Side-chain swaps in a minibinder against starvation-inducible DNA-binding protein

The target is starvation-inducible DNA-binding protein.

Target sequence: MSTTKKSPAANDAAGGIASALTGYVADTYVLMAKTQACHWNATGPGFIGMHQLTEAQYKELFIAVDELAERLRALGEPAPRGLTAMLDLATLDELEGKVDVAGAYRTLADDNTKIAARARELAEAAEEAEDIATHDMLVHRIEVHEKAAWLLRSHVA

Starting binder sequence: SEEDIREYLREMARSYARRRDRRRAARERARRDGDGDDESELLLLYGERKDEQMIAILEELLQQ

Computed backbone of the complex, before any changes:
Amino acid sequence: MSTTKKSPAANDAAGGIASALTGYVADTYVLMAKTQACHWNATGPGFIGMHQLTEAQYKELFIAVDELAERLRALGEPAPRGLTAMLDLATLDELEGKVDVAGAYRTLADDNTKIAARARELAEAAEEAEDIATHDMLVHRIEVHEKAAWLLRSHVA
Amino acid sequence: SEEDIREYLREMARSYARRRDRRRAARERARRDGDGDDESELLLLYGERKDEQMIAILEELLQQ
Repeated sequence: MSTTKKSPAANDAAGGIASALTGYVADTYVLMAKTQACHWNATGPGFIGMHQLTEAQYKELFIAVDELAERLRALGEPAPRGLTAMLDLATLDELEGKVDVAGAYRTLADDNTKIAARARELAEAAEEAEDIATHDMLVHRIEVHEKAAWLLRSHVA
Repeated sequence: SEEDIREYLREMARSYARRRDRRRAARERARRDGDGDDESELLLLYGERKDEQMIAILEELLQQ
């Protein structure tokens, strides 16, 4: 079926993937910092397991944020320039107040679920824009975050 | 549990190994066909190296 009658608005929406990816980079960076803050600060029973799990996760996020920011640059958009810019662009909140191990698991599970949902929305947008490389990266992020959320949440109960 | 965390790390390492292998295969196909540009091949190689870095981190953590 021909698409010759598609409105120009559909093409304009597809052109926004680099701007949307900028916010995703910021969320990934904030999650990395928050996971590391939980790694340092959480107290209570189960600390050693949480400490090991969050170490793996913030190290994975460190590599992921670099890869995503470099994709953003390949698309012609600047990466966020500093911590204030990351926080302004992110939808995730910083860690606030005291946190115990169960609270750390719960908070990080919720954040991984949220950022996975955001990656799914962006993957759909990348597919619509025929941006195969960005789509592939975001599908990988969905898999990583959904598994992370599942494991983190399984330790709350 | 500690075993749940270790299995998660193994699964993550396998996932990154699969992505590394896909990137390697894509780069090799582009070279054979002669229609890949240098920038595209370099980006695939760079991604492959980042996957290798993550695998090494995960393997180190599994030895603890």

All structures and binding outcomes here are computer predictions rather than measurements.

Q: With the starting binder as the parent, the best design so far, what does Y16H+R19Y do?

A: Predicted binding is about the same, and the parent stays. On the binder's first helix, Y16 lies against target E60 and H140 and hydrogen-bonds to E60, whereas the smaller H16 only grazes them. Binder Y19 keeps the arginine's contact with target H140 but trades a salt bridge to E67 for a hydrogen bond to E143. Elsewhere the binder picks up target Q52 and lets go of E70, so gains and losses may cancel.

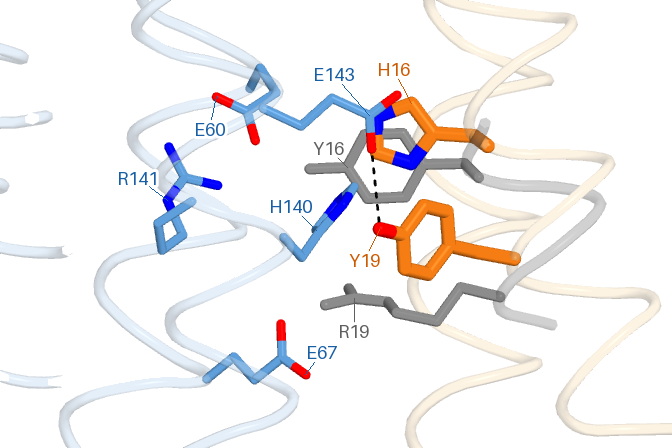
Y16H+R19Y near target E60, E67, H140 and E143, with old side chains in gray, new ones in orange and target residues in blue. These views use one predicted model apiece and draw its polar contacts as dashes; only those that persist from model to model count as bonds in the text.

Q: How does D4S+Y16Q, also on the first helix, compare with the parent?

A: It is predicted to bind more weakly and is dropped. Binder D4 only brushes target L151 and H155, so losing the well-engaged Y16 ring seems the likelier cause, though the swaps are not tested separately. The variant cannot be placed reliably on the target, leaving its contacts unknown.

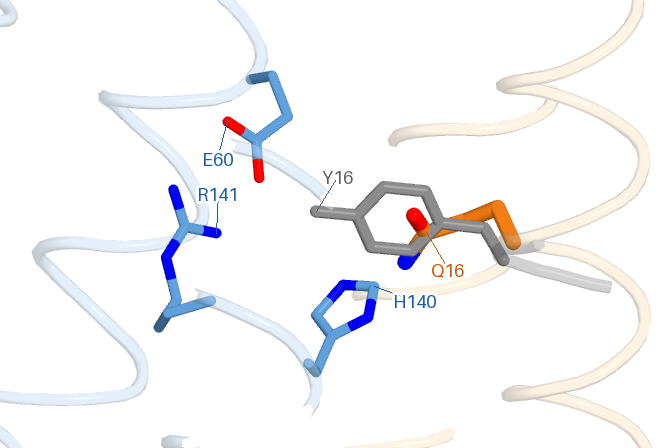
Y16Q beside target E60, H140 and R141.

Q: What happens with I57F+L61F on the second helix?

A: The round ends in a predicted loss, and neither swap is kept. In the parent, binder I57 rests on target K59, and binder L61 on target E55 and A56. Phenylalanine is also hydrophobic, but two rigid rings may be too bulky against this target helix. There is no dependable model of the new complex to confirm that.

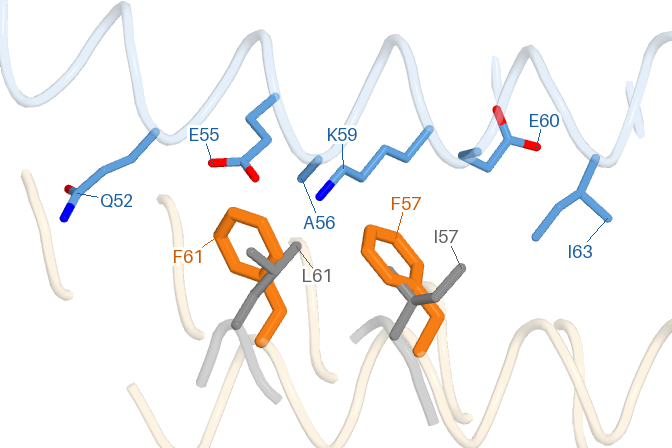
I57F+L61F along target E55, A56, K59 and their neighbours.

Q: And L61H alone?

A: Weaker binding is predicted, so the leucine stays. It offers a nonpolar surface to target A56 and the carbon stem of E55, a job that may suit a polar ring less well. Where the histidine would sit is uncertain, but both rounds at this position are consistent with a preference for an aliphatic side chain.

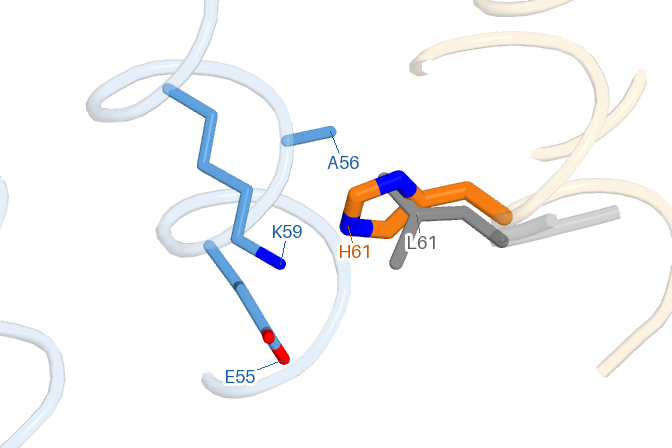
L61H next to target E55, A56 and K59.

Q: What comes of L9F+L43A, one swap on each helix?

A: There is no clear predicted change, and the parent is retained. Binder L9 scarcely reaches target A56, while the larger F9 lies against both L53 and A56. Binder Q53, however, loses touch with target I63, which may offset the added packing. Neither leucine nor alanine at binder position 43 holds a lasting contact.

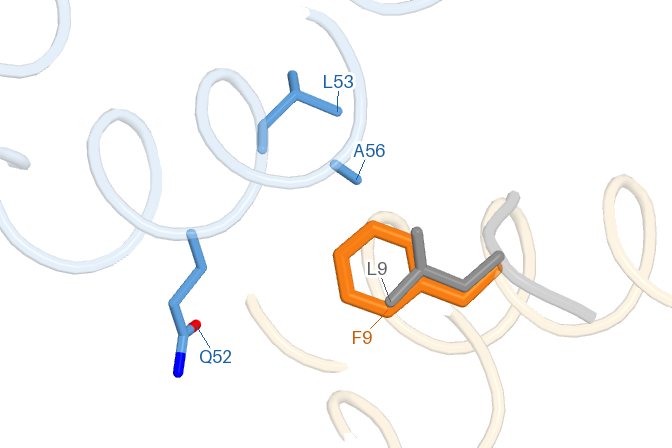
L9F with target Q52, L53 and A56.

Q: What is the effect of Y8I+Y16L, which replaces two first-helix tyrosines?

A: A large predicted loss, and the pair is discarded. In the parent, binder Y8 nestles among target L53, Q57, K147, A148 and L151 and hydrogen-bonds to Q57, while binder Y16 spans target E60 and H140. Isoleucine and leucine supply neither a broad ring nor a hydroxyl, which suggests that hydrophobicity alone is not enough. The variant's placement is unreliable, and each swap's share of the loss is unknown.

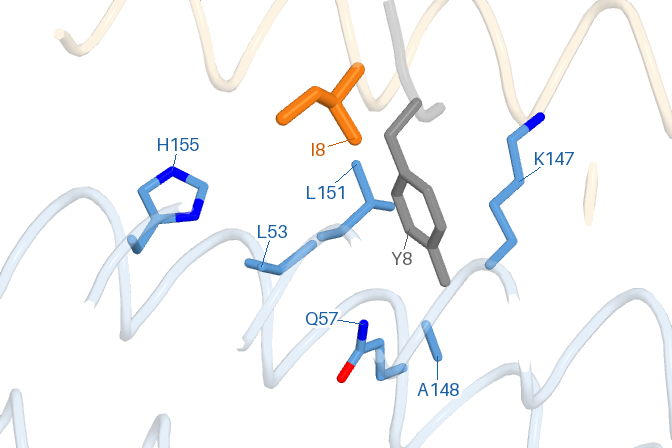
Y8I among target L53, Q57, K147, A148 and L151.

Q: How does the single swap Y16E fare?

A: It is predicted to bind more weakly, so Y16 remains. No trustworthy arrangement emerges, but glutamate removes the ring and could put a negative charge beside target E60. Since the neutral glutamine also appears in a losing variant, while histidine appears in one that holds level, the missing ring may matter as well as the charge.

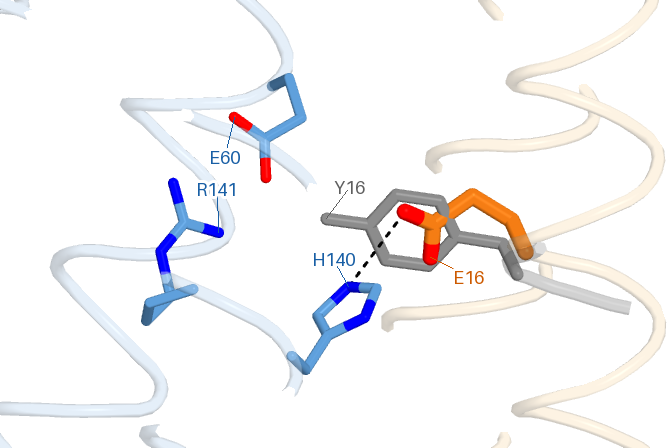
Y16E facing target E60, H140 and R141.

Q: What about Y8K+K50L?

A: Predicted binding is far weaker, and the parent stands. Lysine at binder position 8 would bring a charge into the tyrosine's largely nonpolar site, close to the like-charged target K147. On the second helix, leucine cannot make the salt bridge from binder K50 to target D66. The new contacts are unresolved and either swap could contribute, though this and the earlier large loss both involve removing Y8.

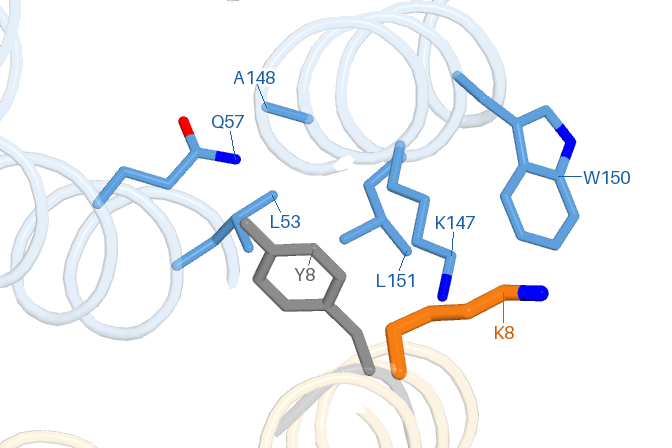
Y8K amid target L53, Q57, K147 and L151.

Q: Where does R19Y+I57Q leave the design?

A: About level with the parent in predicted binding, so it is not carried forward. Binder Y19 gives up the salt bridge to target E67 and lies on D136, M137 and H140, while binder Q57 keeps little of the isoleucine's contact with target K59. New contacts elsewhere, including a hydrogen bond from binder S15 to target E143, may compensate.

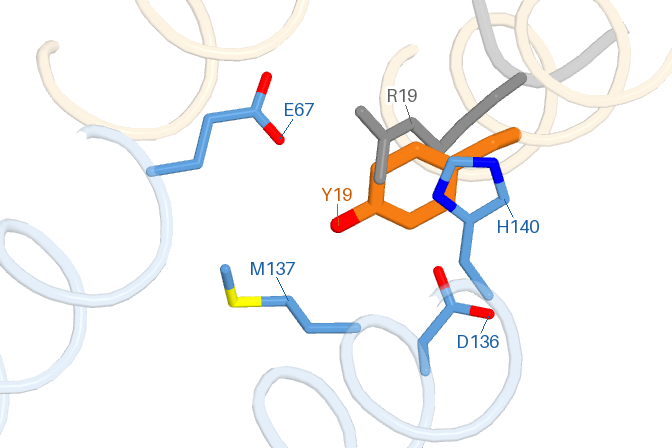
R19Y with target E67, D136, M137 and H140.

Q: What does M54V do on the second helix?

A: It brings a large predicted gain and becomes the parent. Binder M54 touches target E60 and I63, whereas the shorter valine touches only I63. On the binder's first helix, S15 gains a hydrogen bond to target E143, and Y16 gains one to target R141. A compact side chain may let the two helices settle better on the target, since the valine's own contacts do not explain so large an effect.

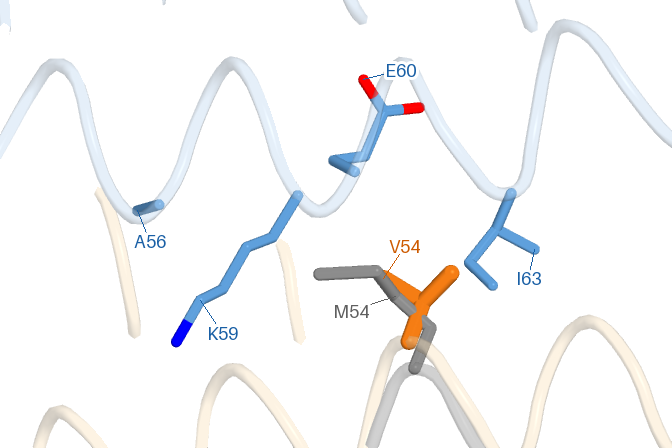
M54V beside target A56, K59, E60 and I63.

Q: On this parent, what follows from Y46N+K50N?

A: The design is predicted to bind more tightly, and both second-helix swaps are kept. Binder K50 lies against target I63 and E67 and forms salt bridges with D66 and E70. N50 stays on target I63 and hydrogen-bonds to E67 instead. Binder position 46 has no stable contact in this parent or the variant. A short neutral amide may fit here better than a long flexible lysine, but neither swap can be credited alone.

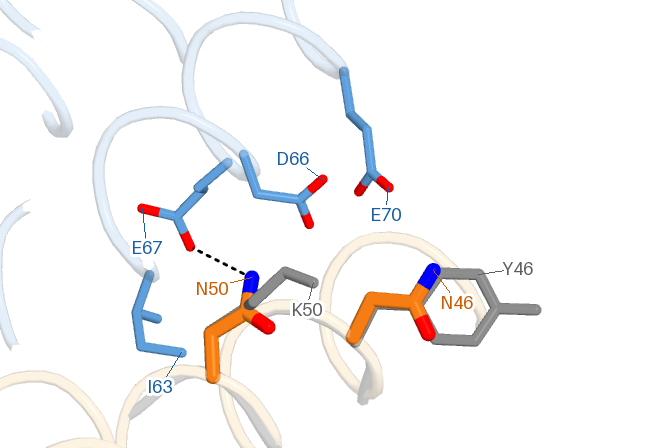
Y46N+K50N near target I63, D66, E67 and E70.

Q: How does I5H+N50D turn out?

A: As a predicted loss, which leaves the parent in place. On the first helix, binder H5 keeps the isoleucine's contacts with target G49 and L53, adds L151 and H155, and hydrogen-bonds to H155. Binder D50 still touches target I63 but sets a negative charge near E67 and E70. That repulsion plausibly outweighs the extra contacts, although histidine may carry its own cost in a nonpolar spot.

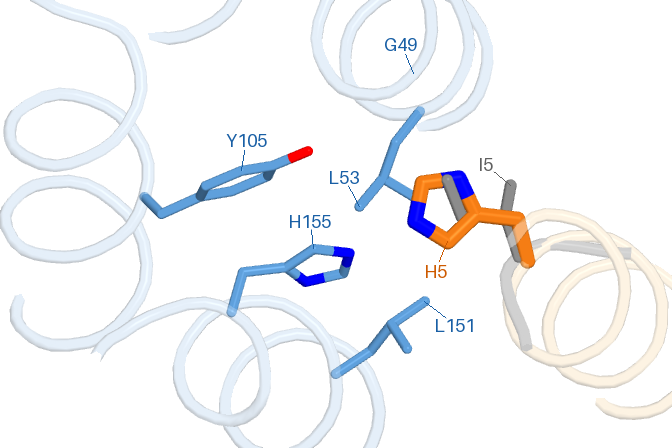
I5H among target G49, L53, L151 and H155.

Q: What changes with R19H+N50F?

A: Predicted binding hardly moves, and the swaps are not adopted. Binder H19 replaces the salt bridge to target E67 with hydrogen bonds to D136 and H140. Binder F50 loses the hydrogen bond to target E67 but spreads over I63, D66, E67 and E70. Covering acidic groups with a nonpolar ring may cost as much as the packing returns.

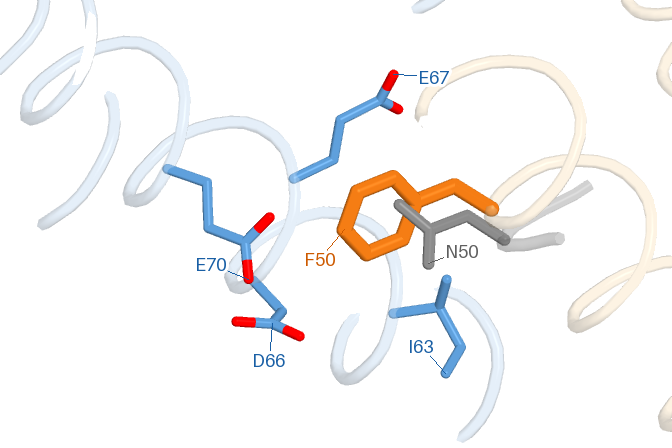
N50F alongside target I63, D66, E67 and E70.

Q: What is the result of L9F+S15M on the first helix?

A: Tighter binding is predicted, making this the new parent. Binder F9 again reaches target L53 and A56. M15 gives up the serine's hydrogen bonds to target H140 and E143 and lays its longer, nonpolar chain across H140, E143, V144 and K147. Binder M12 and Y16 also gain contacts on that patch. Because L9F made no clear difference earlier, methionine may be the main contributor, but that round had a different parent and partner swap.

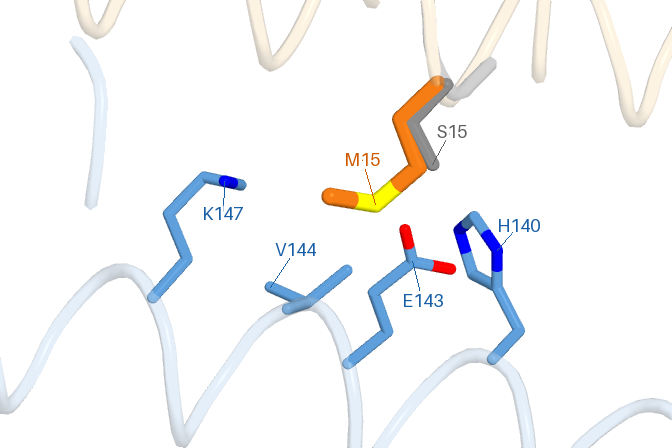
S15M against target H140, E143, V144 and K147.

Q: What does L42A do?

A: Predicted binding is essentially unchanged, and L42 stays. This second-helix position has no persistent target contact with either side chain. A hydrogen bond appears between binder N46 and target E70, without evident benefit.

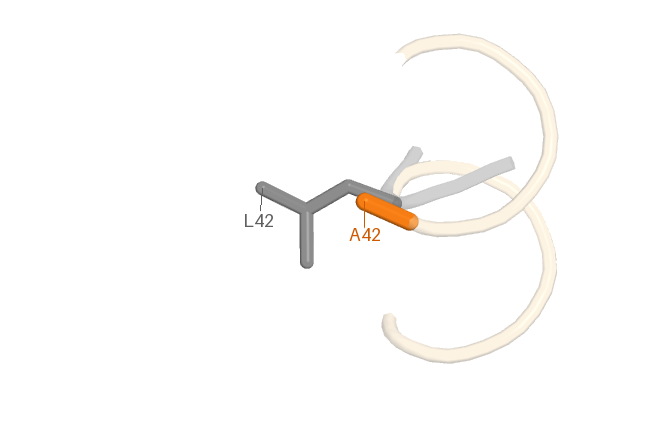
L42A, with no target residue near enough to be drawn.

Q: And R29A?

A: It is predicted to bind about as well as the parent, which is kept. Neither arginine nor alanine at this first-helix position engages the target, which probably explains the indifference.

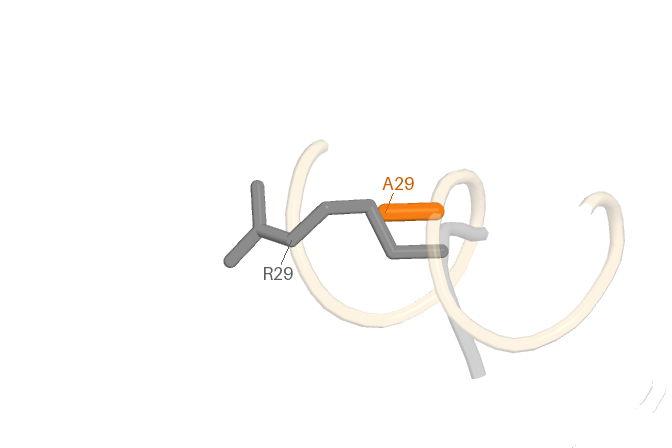
R29A, with no target residue close enough to show.

Q: Which design is best overall?

A: The one carrying L9F+S15M+Y46N+K50N+M54V. It is predicted to bind far more tightly than the starting binder, and its interface is modelled with confidence.

Final binder sequence: SEEDIREYFREMARMYARRRDRRRAARERARRDGDGDDESELLLLNGERNDEQVIAILEELLQQ

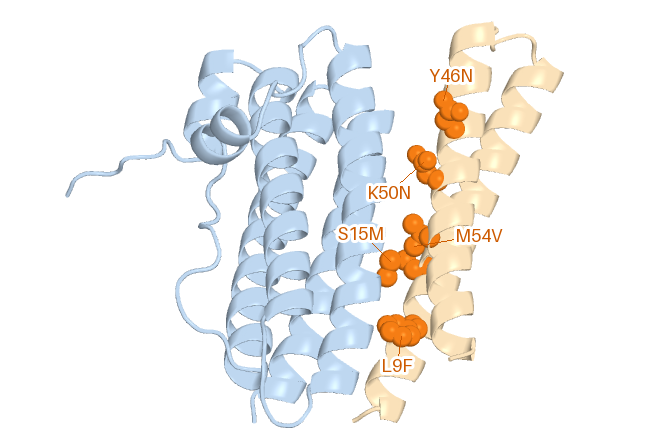
The whole final complex, with the target in pale blue, the binder in pale orange and side chains that differ from the start as orange spheres.

Q: What does this target want from a binder?

A: On the binder's first helix, the predictions favor tyrosines at positions 8 and 16, each combining ring packing with hydrogen bonding, the first to target Q57 and the second to target E60 and H140. Around them the best design is nonpolar: binder I5 and F9 cover target G49, L53 and A56, and binder M12 and M15 cover the patch around target V144 and K147. Salt bridges join binder E11 to target K147 and binder R19 and R23 to target E67, though position 19 also tolerates tyrosine or histidine in the pairs tried.

On the second helix, the predictions favor a compact valine at 54 against target I63, leucine at 61 against target E55 and A56, and a neutral residue such as asparagine at 50, whose gain came together with Y46N. They argue against glutamate at 16 and histidine at 61 and, on the evidence of paired swaps, against removing Y8, placing phenylalanines at both 57 and 61, or putting an acid at 50 beside target E67 and E70.